# Pairing a strand and packing a helix against an ESD4 protease

The target, ubiquitin-like-specific protease ESD4 isoform X1 from Lolium perenne, presents a strand beside largely hydrophobic helices and a polar loop. A binder here has to satisfy backbone hydrogen bonds while covering greasy surface and leaving polar groups with partners or water. Ours is a 78-residue minibinder. None of these designs has been made or assayed, so all structures and binding effects are predictions.

Target: MAMQIFLPLNRGLHWYAAVIIPEERDIQILNSIPSMEPGDELQHTLEGIAAYLRMAEETLKEVSKSHKWPDYDVHLWNRTTIKNLPKQKDQSSCGLFVLLFIQYWTGKKLSKKNYTERCRHL

Starting design, our first lead: MLRIVIEITETDDRVVFTGYAVEDGEREDPEPHPPAKVVLPRDASDSDRAIALLAQAAIALANGGDPSAIVEVIRRRQ

The predicted pose of the binder on its target:
Amino acid sequence: MAMQIFLPLNRGLHWYAAVIIPEERDIQILNSIPSMEPGDELQHTLEGIAAYLRMAEETLKEVSKSHKWPDYDVHLWNRTTIKNLPKQKDQSSCGLFVLLFIQYWTGKKLSKKNYTERCRHL
Amino acid sequence: MLRIVIEITETDDRVVFTGYAVEDGEREDPEPHPPAKVVLPRDASDSDRAIALLAQAAIALANGGDPSAIVEVIRRRQ
Repeated sequence: MAMQIFLPLNRGLHWYAAVIIPEERDIQILNSIPSMEPGDELQHTLEGIAAYLRMAEETLKEVSKSHKWPDYDVHLWNRTTIKNLPKQKDQSSCGLFVLLFIQYWTGKKLSKKNYTERCRHL
Repeated sequence: MLRIVIEITETDDRVVFTGYAVEDGEREDPEPHPPAKVVLPRDASDSDRAIALLAQAAIALANGGDPSAIVEVIRRRQ
């Protein structure tokens, strides 16, 4: 099991999730409405996280013998949009989908498939 | 001012770090935004746990947090 950092993000009125996966040097995008792609808010958030991690780098090196992070420039990492997700049919359920993604995403699939099918019909 | 609350929840196979931003004077937020979450294996090292706390703080600051914000850590077992 690898570290996963789940970021809830908002573009206008649409919520989606990004997952930082240091072991893969990758950012996964979990989005219930794929046509509403991430905007500047994703880049700005990742830049802020990267800046903070660089400021703390000296302390991290002192306490860690593990090199699970390839680097801390997460804003430069590859981004992968995950395509095998339940998609919402309305325009108001994105917050609920984000909560379900954050709770059940395993890195490759949602762990309780029947649960997400039920939320799609709300 | 803004307070950053980090809850650490340990289950049988994982440790989960859940972060919230709470403003002073609002003790109970009835409609919180989706929280940021860091997931580690239960046997994660102290250094991995320190990185998880750092990541939560970084997320809070990147989302418009105040650099002088107070960080609170709350441990829970389930």

Every change is made to the binder, and each variant is compared with the current lead.

## The edge strand and its neighbors

We begin with S to N at position 47, in the binder's helix, where serine rests against target V63. The model expects binding to fall. It cannot place the variant confidently, so the cause is unclear, and the starting design stays.

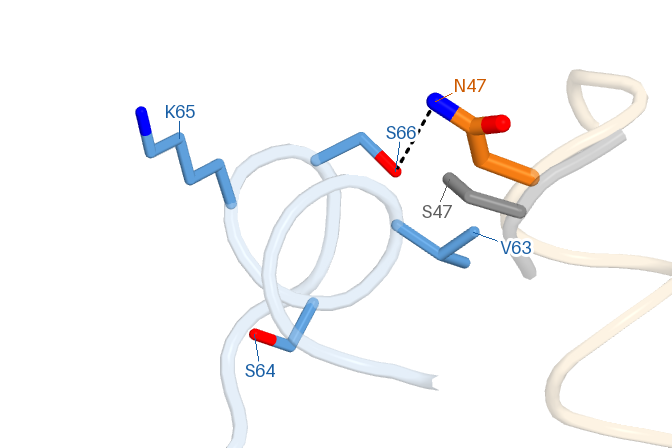
S to N at position 47 near target V63, S64, K65 and S66, with the old side chain gray, the new one orange and target residues blue. Throughout, dashed lines are the polar contacts of just the one model drawn; some don't hold up in repeat predictions, and the text doesn't count them.

Next come P to R at position 41 and A to L at position 52. The proline lies against target M1, and the alanine grazes target M3. This variant is predicted to bind worse, with no reliable pose. Either larger side chain might crowd the start of the target chain.

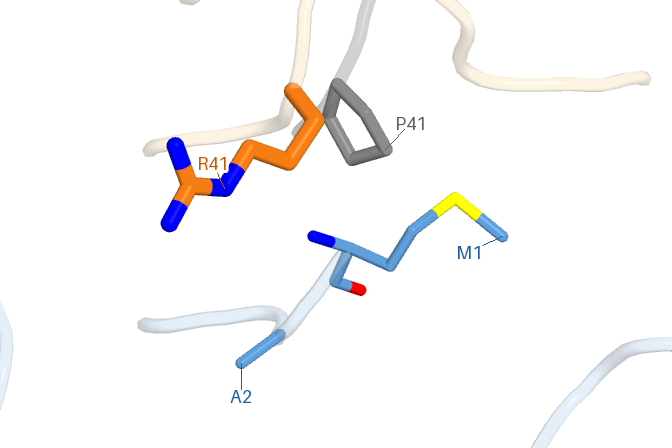
P to R at position 41 near target M1 and A2.

On the binder's edge strand, L40 contacts target M3. L to W at position 40: a predicted weaker binder. Its placement is uncertain, but an indole ring may be too bulky here.

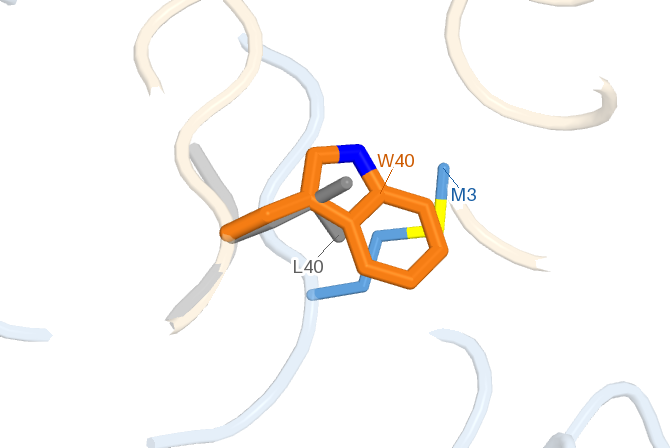
L to W at position 40 beside target M3.

Now combine P to Q at position 34, K to F at position 37, I to W at position 59 and L to N at position 61. On the target, the proline touches P8, W15, V98 and L99; the lysine pairs its backbone with F6 and contacts I102; the isoleucine meets L7 and I49; and the leucine meets Y52. The computed outcome is a loss. With no dependable pose, we cannot single out a cause.

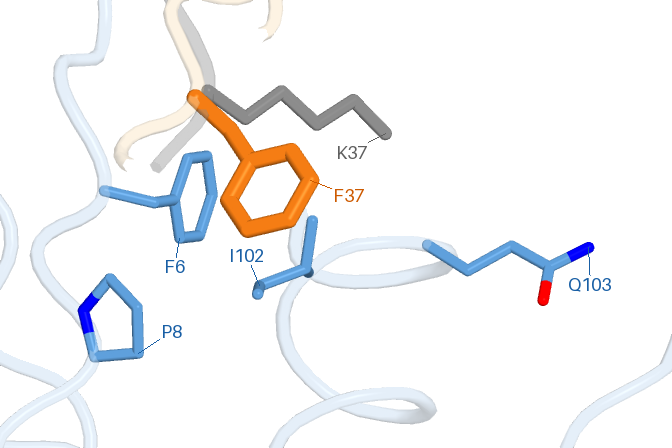
K to F at position 37 near target F6, P8, I102 and Q103.

Binder A36, on the edge strand, only brushes target F6 and P8. A to M at position 36: probably a wash, by prediction. Methionine brushes the same residues, so its length apparently adds little. The lead is unchanged.

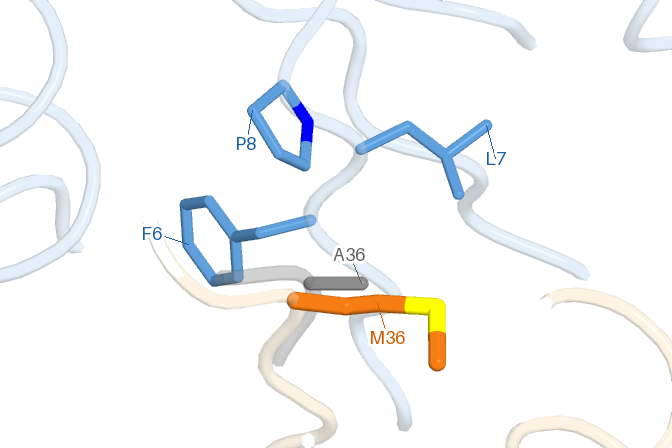
A to M at position 36 near target F6, L7 and P8.

## The helix face and the strand beside it

Consider A to V at position 55, where the helix makes only glancing contact with target I5. The model expects binding to rise sharply, and this becomes the current lead. Valine packs against target I5 and W69, while binder V38 gains target M3. The added methyl groups probably fill a hydrophobic gap.

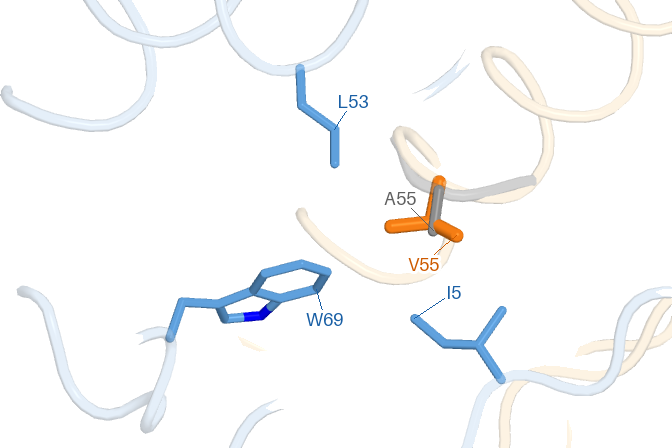
A to V at position 55 among target I5, L53 and W69.

To this we add S to E at position 47, I to L at position 51 and L to R at position 61. In the current lead, these residues respectively hydrogen-bond to target S66, touch target H67 and W69, and lie on target Y52. The variant is predicted to bind better, and all three changes stay. Glutamate hydrogen-bonds to the backbone of target K65 and S66, leucine meets target M3, L60 and S64, and arginine keeps Y52. Binder R14 also gains a bond to the backbone of target W105, though some packing elsewhere lapses. A carboxylate suits backbone NH groups, but the credit is shared.

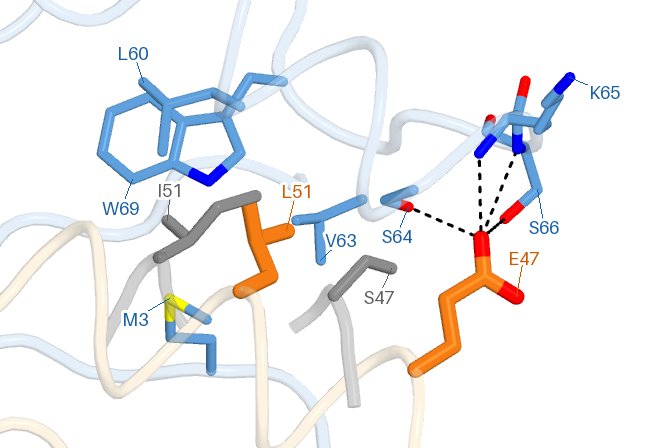
I to L at position 51 and S to E at position 47 near target M3, L60 and the S64 to S66 loop.

Take T to V at position 9, E to R at position 31, K to L at position 37 and L to T at position 54. The first two have no lasting target contact; the lysine pairs with target F6 and touches I102; the leucine covers target T59, L60 and V63. Together: a predicted better binder, and the new lead. L37 keeps the pairing and packs on target F6, P8 and I102, while T54 gives up V63. V9 and R31 remain out of contact. Leucine plausibly suits this nonpolar patch, though its effect is not isolated.

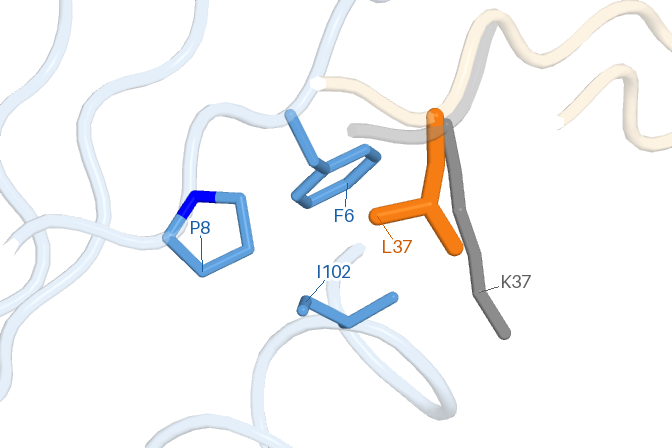
K to L at position 37 near target F6, P8 and I102.

The next variant has A to V at position 36, L to F at position 51 and I to K at position 59. On the target, the alanine skims I5 through L7, the leucine sits among M3, L60, V63, S64 and H67, and the isoleucine touches I5 and I49. The computed outcome is a loss. V36 reaches target L7 and F51 reaches W69, but K59 shifts to Y52, and binder V55, A58 and R61 lose their packing. A charge on this greasy face may unsettle the helix.

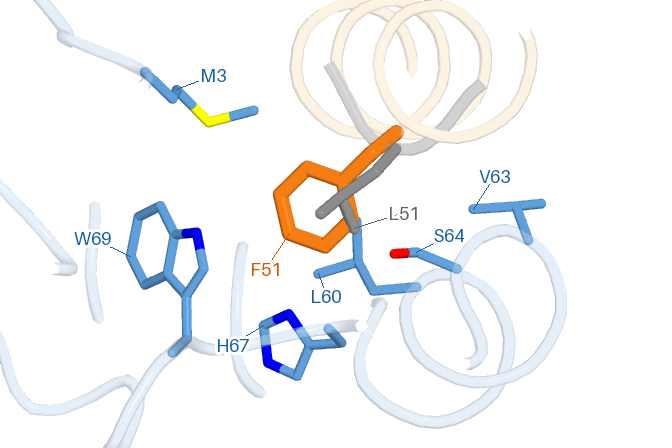
L to F at position 51 near target M3, L60, H67 and W69.

## The rim and the binder's sheet

Binder R14 hydrogen-bonds to the backbone of target I102, Q103 and W105; E47 bonds to that of target K65; R61 lies on target Y52. R to P at position 14, E to S at position 47 and R to F at position 61: probably a severe impairment, in the model. No trustworthy pose emerges. Proline cannot donate arginine's hydrogen bonds, and serine lacks glutamate's reach and charge, so either may contribute.

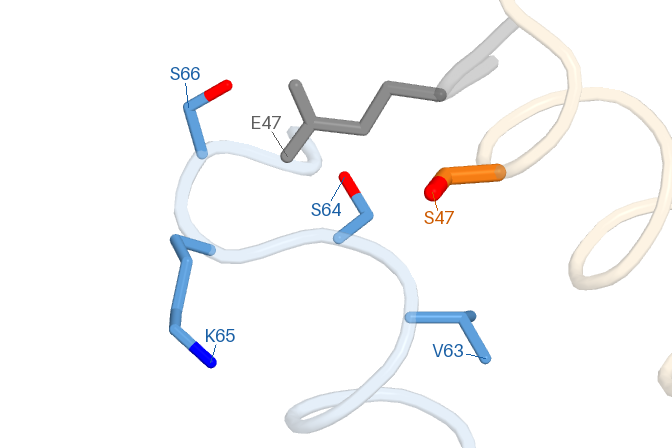
E to S at position 47, overlaid on the earlier design's pose, near target V63 through S66.

The same residues now undergo R to Y at position 14, E to Q at position 47 and R to W at position 61. The model expects binding to fall steeply. Y14 trades the backbone bonds for contact with target T106, Q47 bonds to the backbone of target V63 instead, and W61 scarcely reaches target Y52. Packing also lapses at binder L51 and I59. The charged residues may have helped seat the binder.

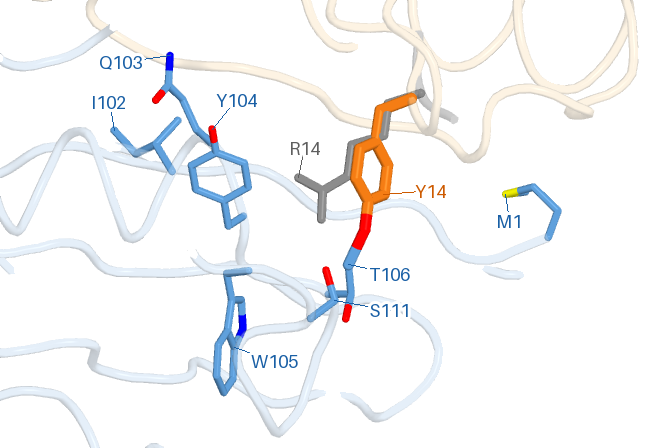
R to Y at position 14 near target I102, Q103, W105 and T106.

Try L to Y at position 40, E to F at position 47 and I to V at position 59, altering contacts with target M3, the K65 loop, and I5 and I49 respectively. This variant is predicted to bind far worse and has no credible pose. Phenylalanine cannot accept the loop's hydrogen bonds, and a ring at 40 was already disfavored alone.

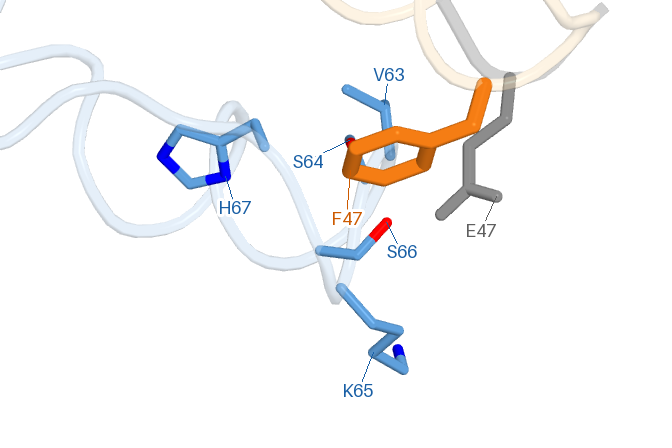
E to F at position 47, overlaid on the earlier design's pose, near target V63 through H67.

Binder V39 pairs with target Q4 and touches F6, while A58 meets target L53. V to Y at position 39 with A to S at position 58: no appreciable change in predicted binding. Tyrosine keeps those contacts and hydrogen-bonds to the backbone of target I102, but serine only skims L53 and its neighbors. The effects may cancel or both be small; neither change is kept.

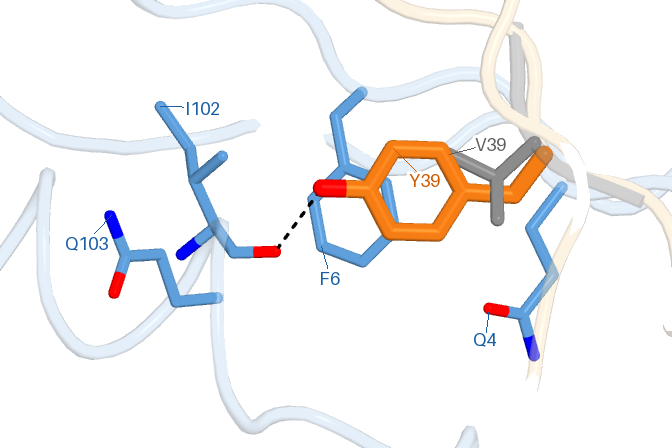
V to Y at position 39 near target Q4, F6, I102 and Q103.

For T to V at position 18, a strand residue without persistent target contact, the computed outcome is a wash. Valine is likewise out of contact, which probably explains it, and threonine stays.

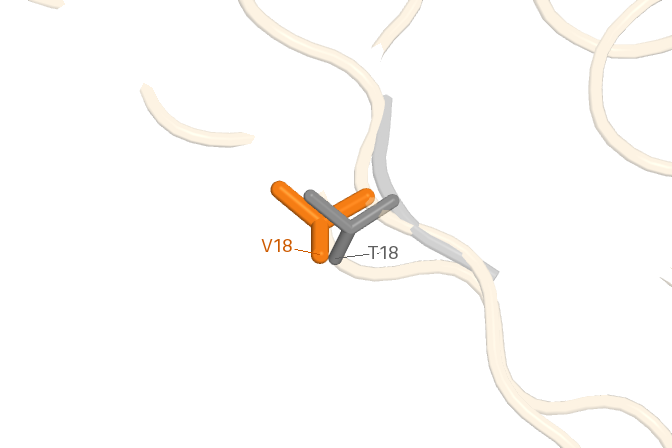
T to V at position 18, with no target residue close enough to show.

Now take R to H at position 14, V to Y at position 39, E to Y at position 47 and A to R at position 58. The old residues meet the target at the Q103 backbone, Q4 and F6, the K65 loop, and L53 respectively. The prediction: probably a severe impairment. No pose is reliable. Since Y39 was tolerated earlier, suspicion falls on losing R14 and E47 or crowding position 58.

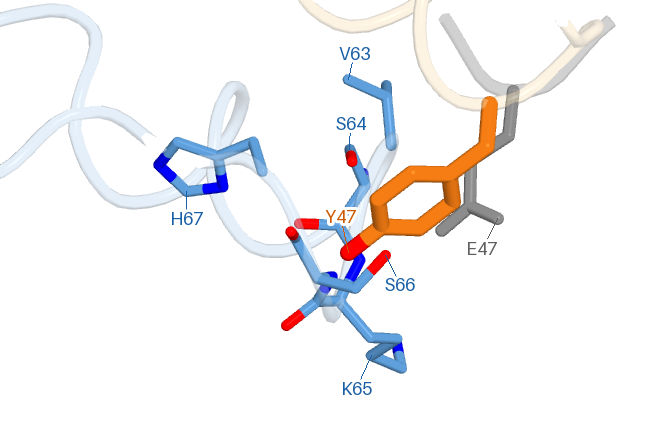
E to Y at position 47, overlaid on the earlier design's pose, near target V63 through H67.

## The entry to the edge strand

Consider A to W at position 36, L to I at position 37 and I to F at position 59. On the target, the alanine skims I5 through L7, the leucine covers F6, P8 and I102, and the isoleucine meets I5 and I49. The model expects binding to fall sharply. W36 reaches target L7, T45 and I49, and F59 adds L53, but I37 loses packing on F6 and P8. Binder V55, A58 and R61 also lose their packing, suggesting that the rings wedge the helix away.

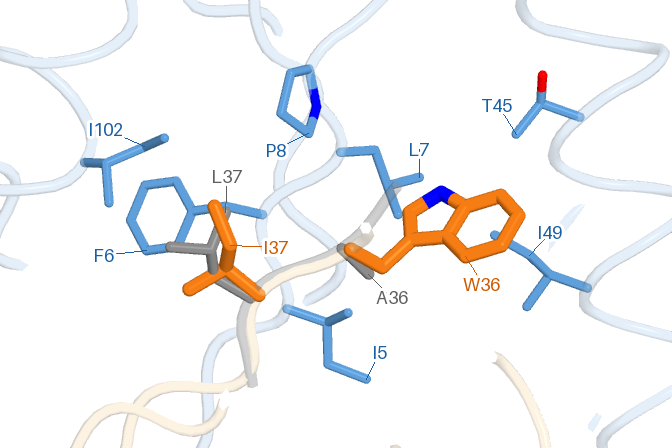
L to I at position 37 and A to W at position 36 near target F6, L7, P8, T45 and I49.

Another variant pairs A to S at position 36, again replacing that lightly touching alanine, with I to P at position 70, a loop residue without steady target contact. It is predicted to bind better and takes the lead. Serine only grazes target F6 through P8, and proline stays out of contact, so their own contacts do not explain the gain. Elsewhere, binder A62 gains target I49 and the backbone of D66 bonds to target Y52, perhaps because proline reshapes the loop.

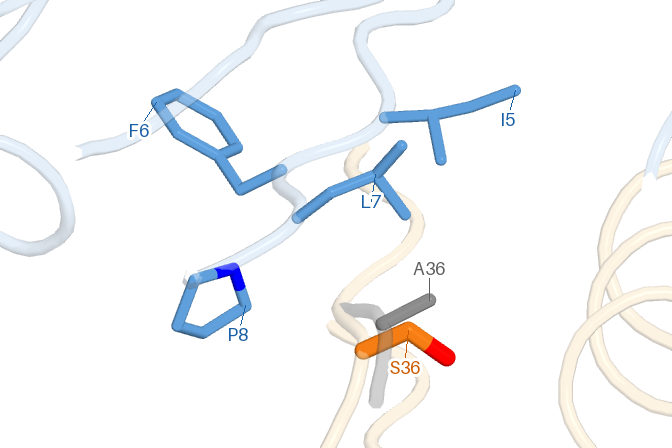
A to S at position 36 near target I5, F6, L7 and P8.

## What the target wants

That variant is the best overall, with a confidently modelled interface and far better predicted binding than the start.

Final design: MLRIVIEIVETDDRVVFTGYAVEDGEREDPRPHPPSLVVLPRDASDEDRALALTVQAAIARANGGDPSAPVEVIRRRQ

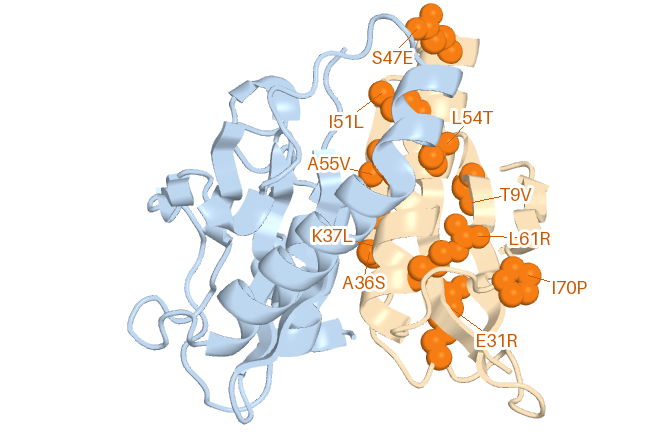
The final complex, with the target pale blue, the binder pale orange and side chains that differ from the start as orange spheres.

The predictions favor an edge strand whose positions 37 and 39 pair with target F6 and Q4, with aliphatic side chains at 37, 38 and 40. Along the helix they favor modest hydrophobic residues: L51 against target M3 and L60, I59 against target I5 and I49, and V55 against target W69, the only gain traced to a single change.

At the rim they favor glutamate at 47 for the target's S64 to S66 loop, arginine at 14 for the target backbone near Q103, and arginine at 61 over target Y52, although that evidence comes from combined changes. They disfavor rings at 40 and variants that remove these charges or put lysine or a ring at 59. Extra bulk at 36 brings no predicted benefit, and in these models new contacts count for little when the helix loses its existing ones.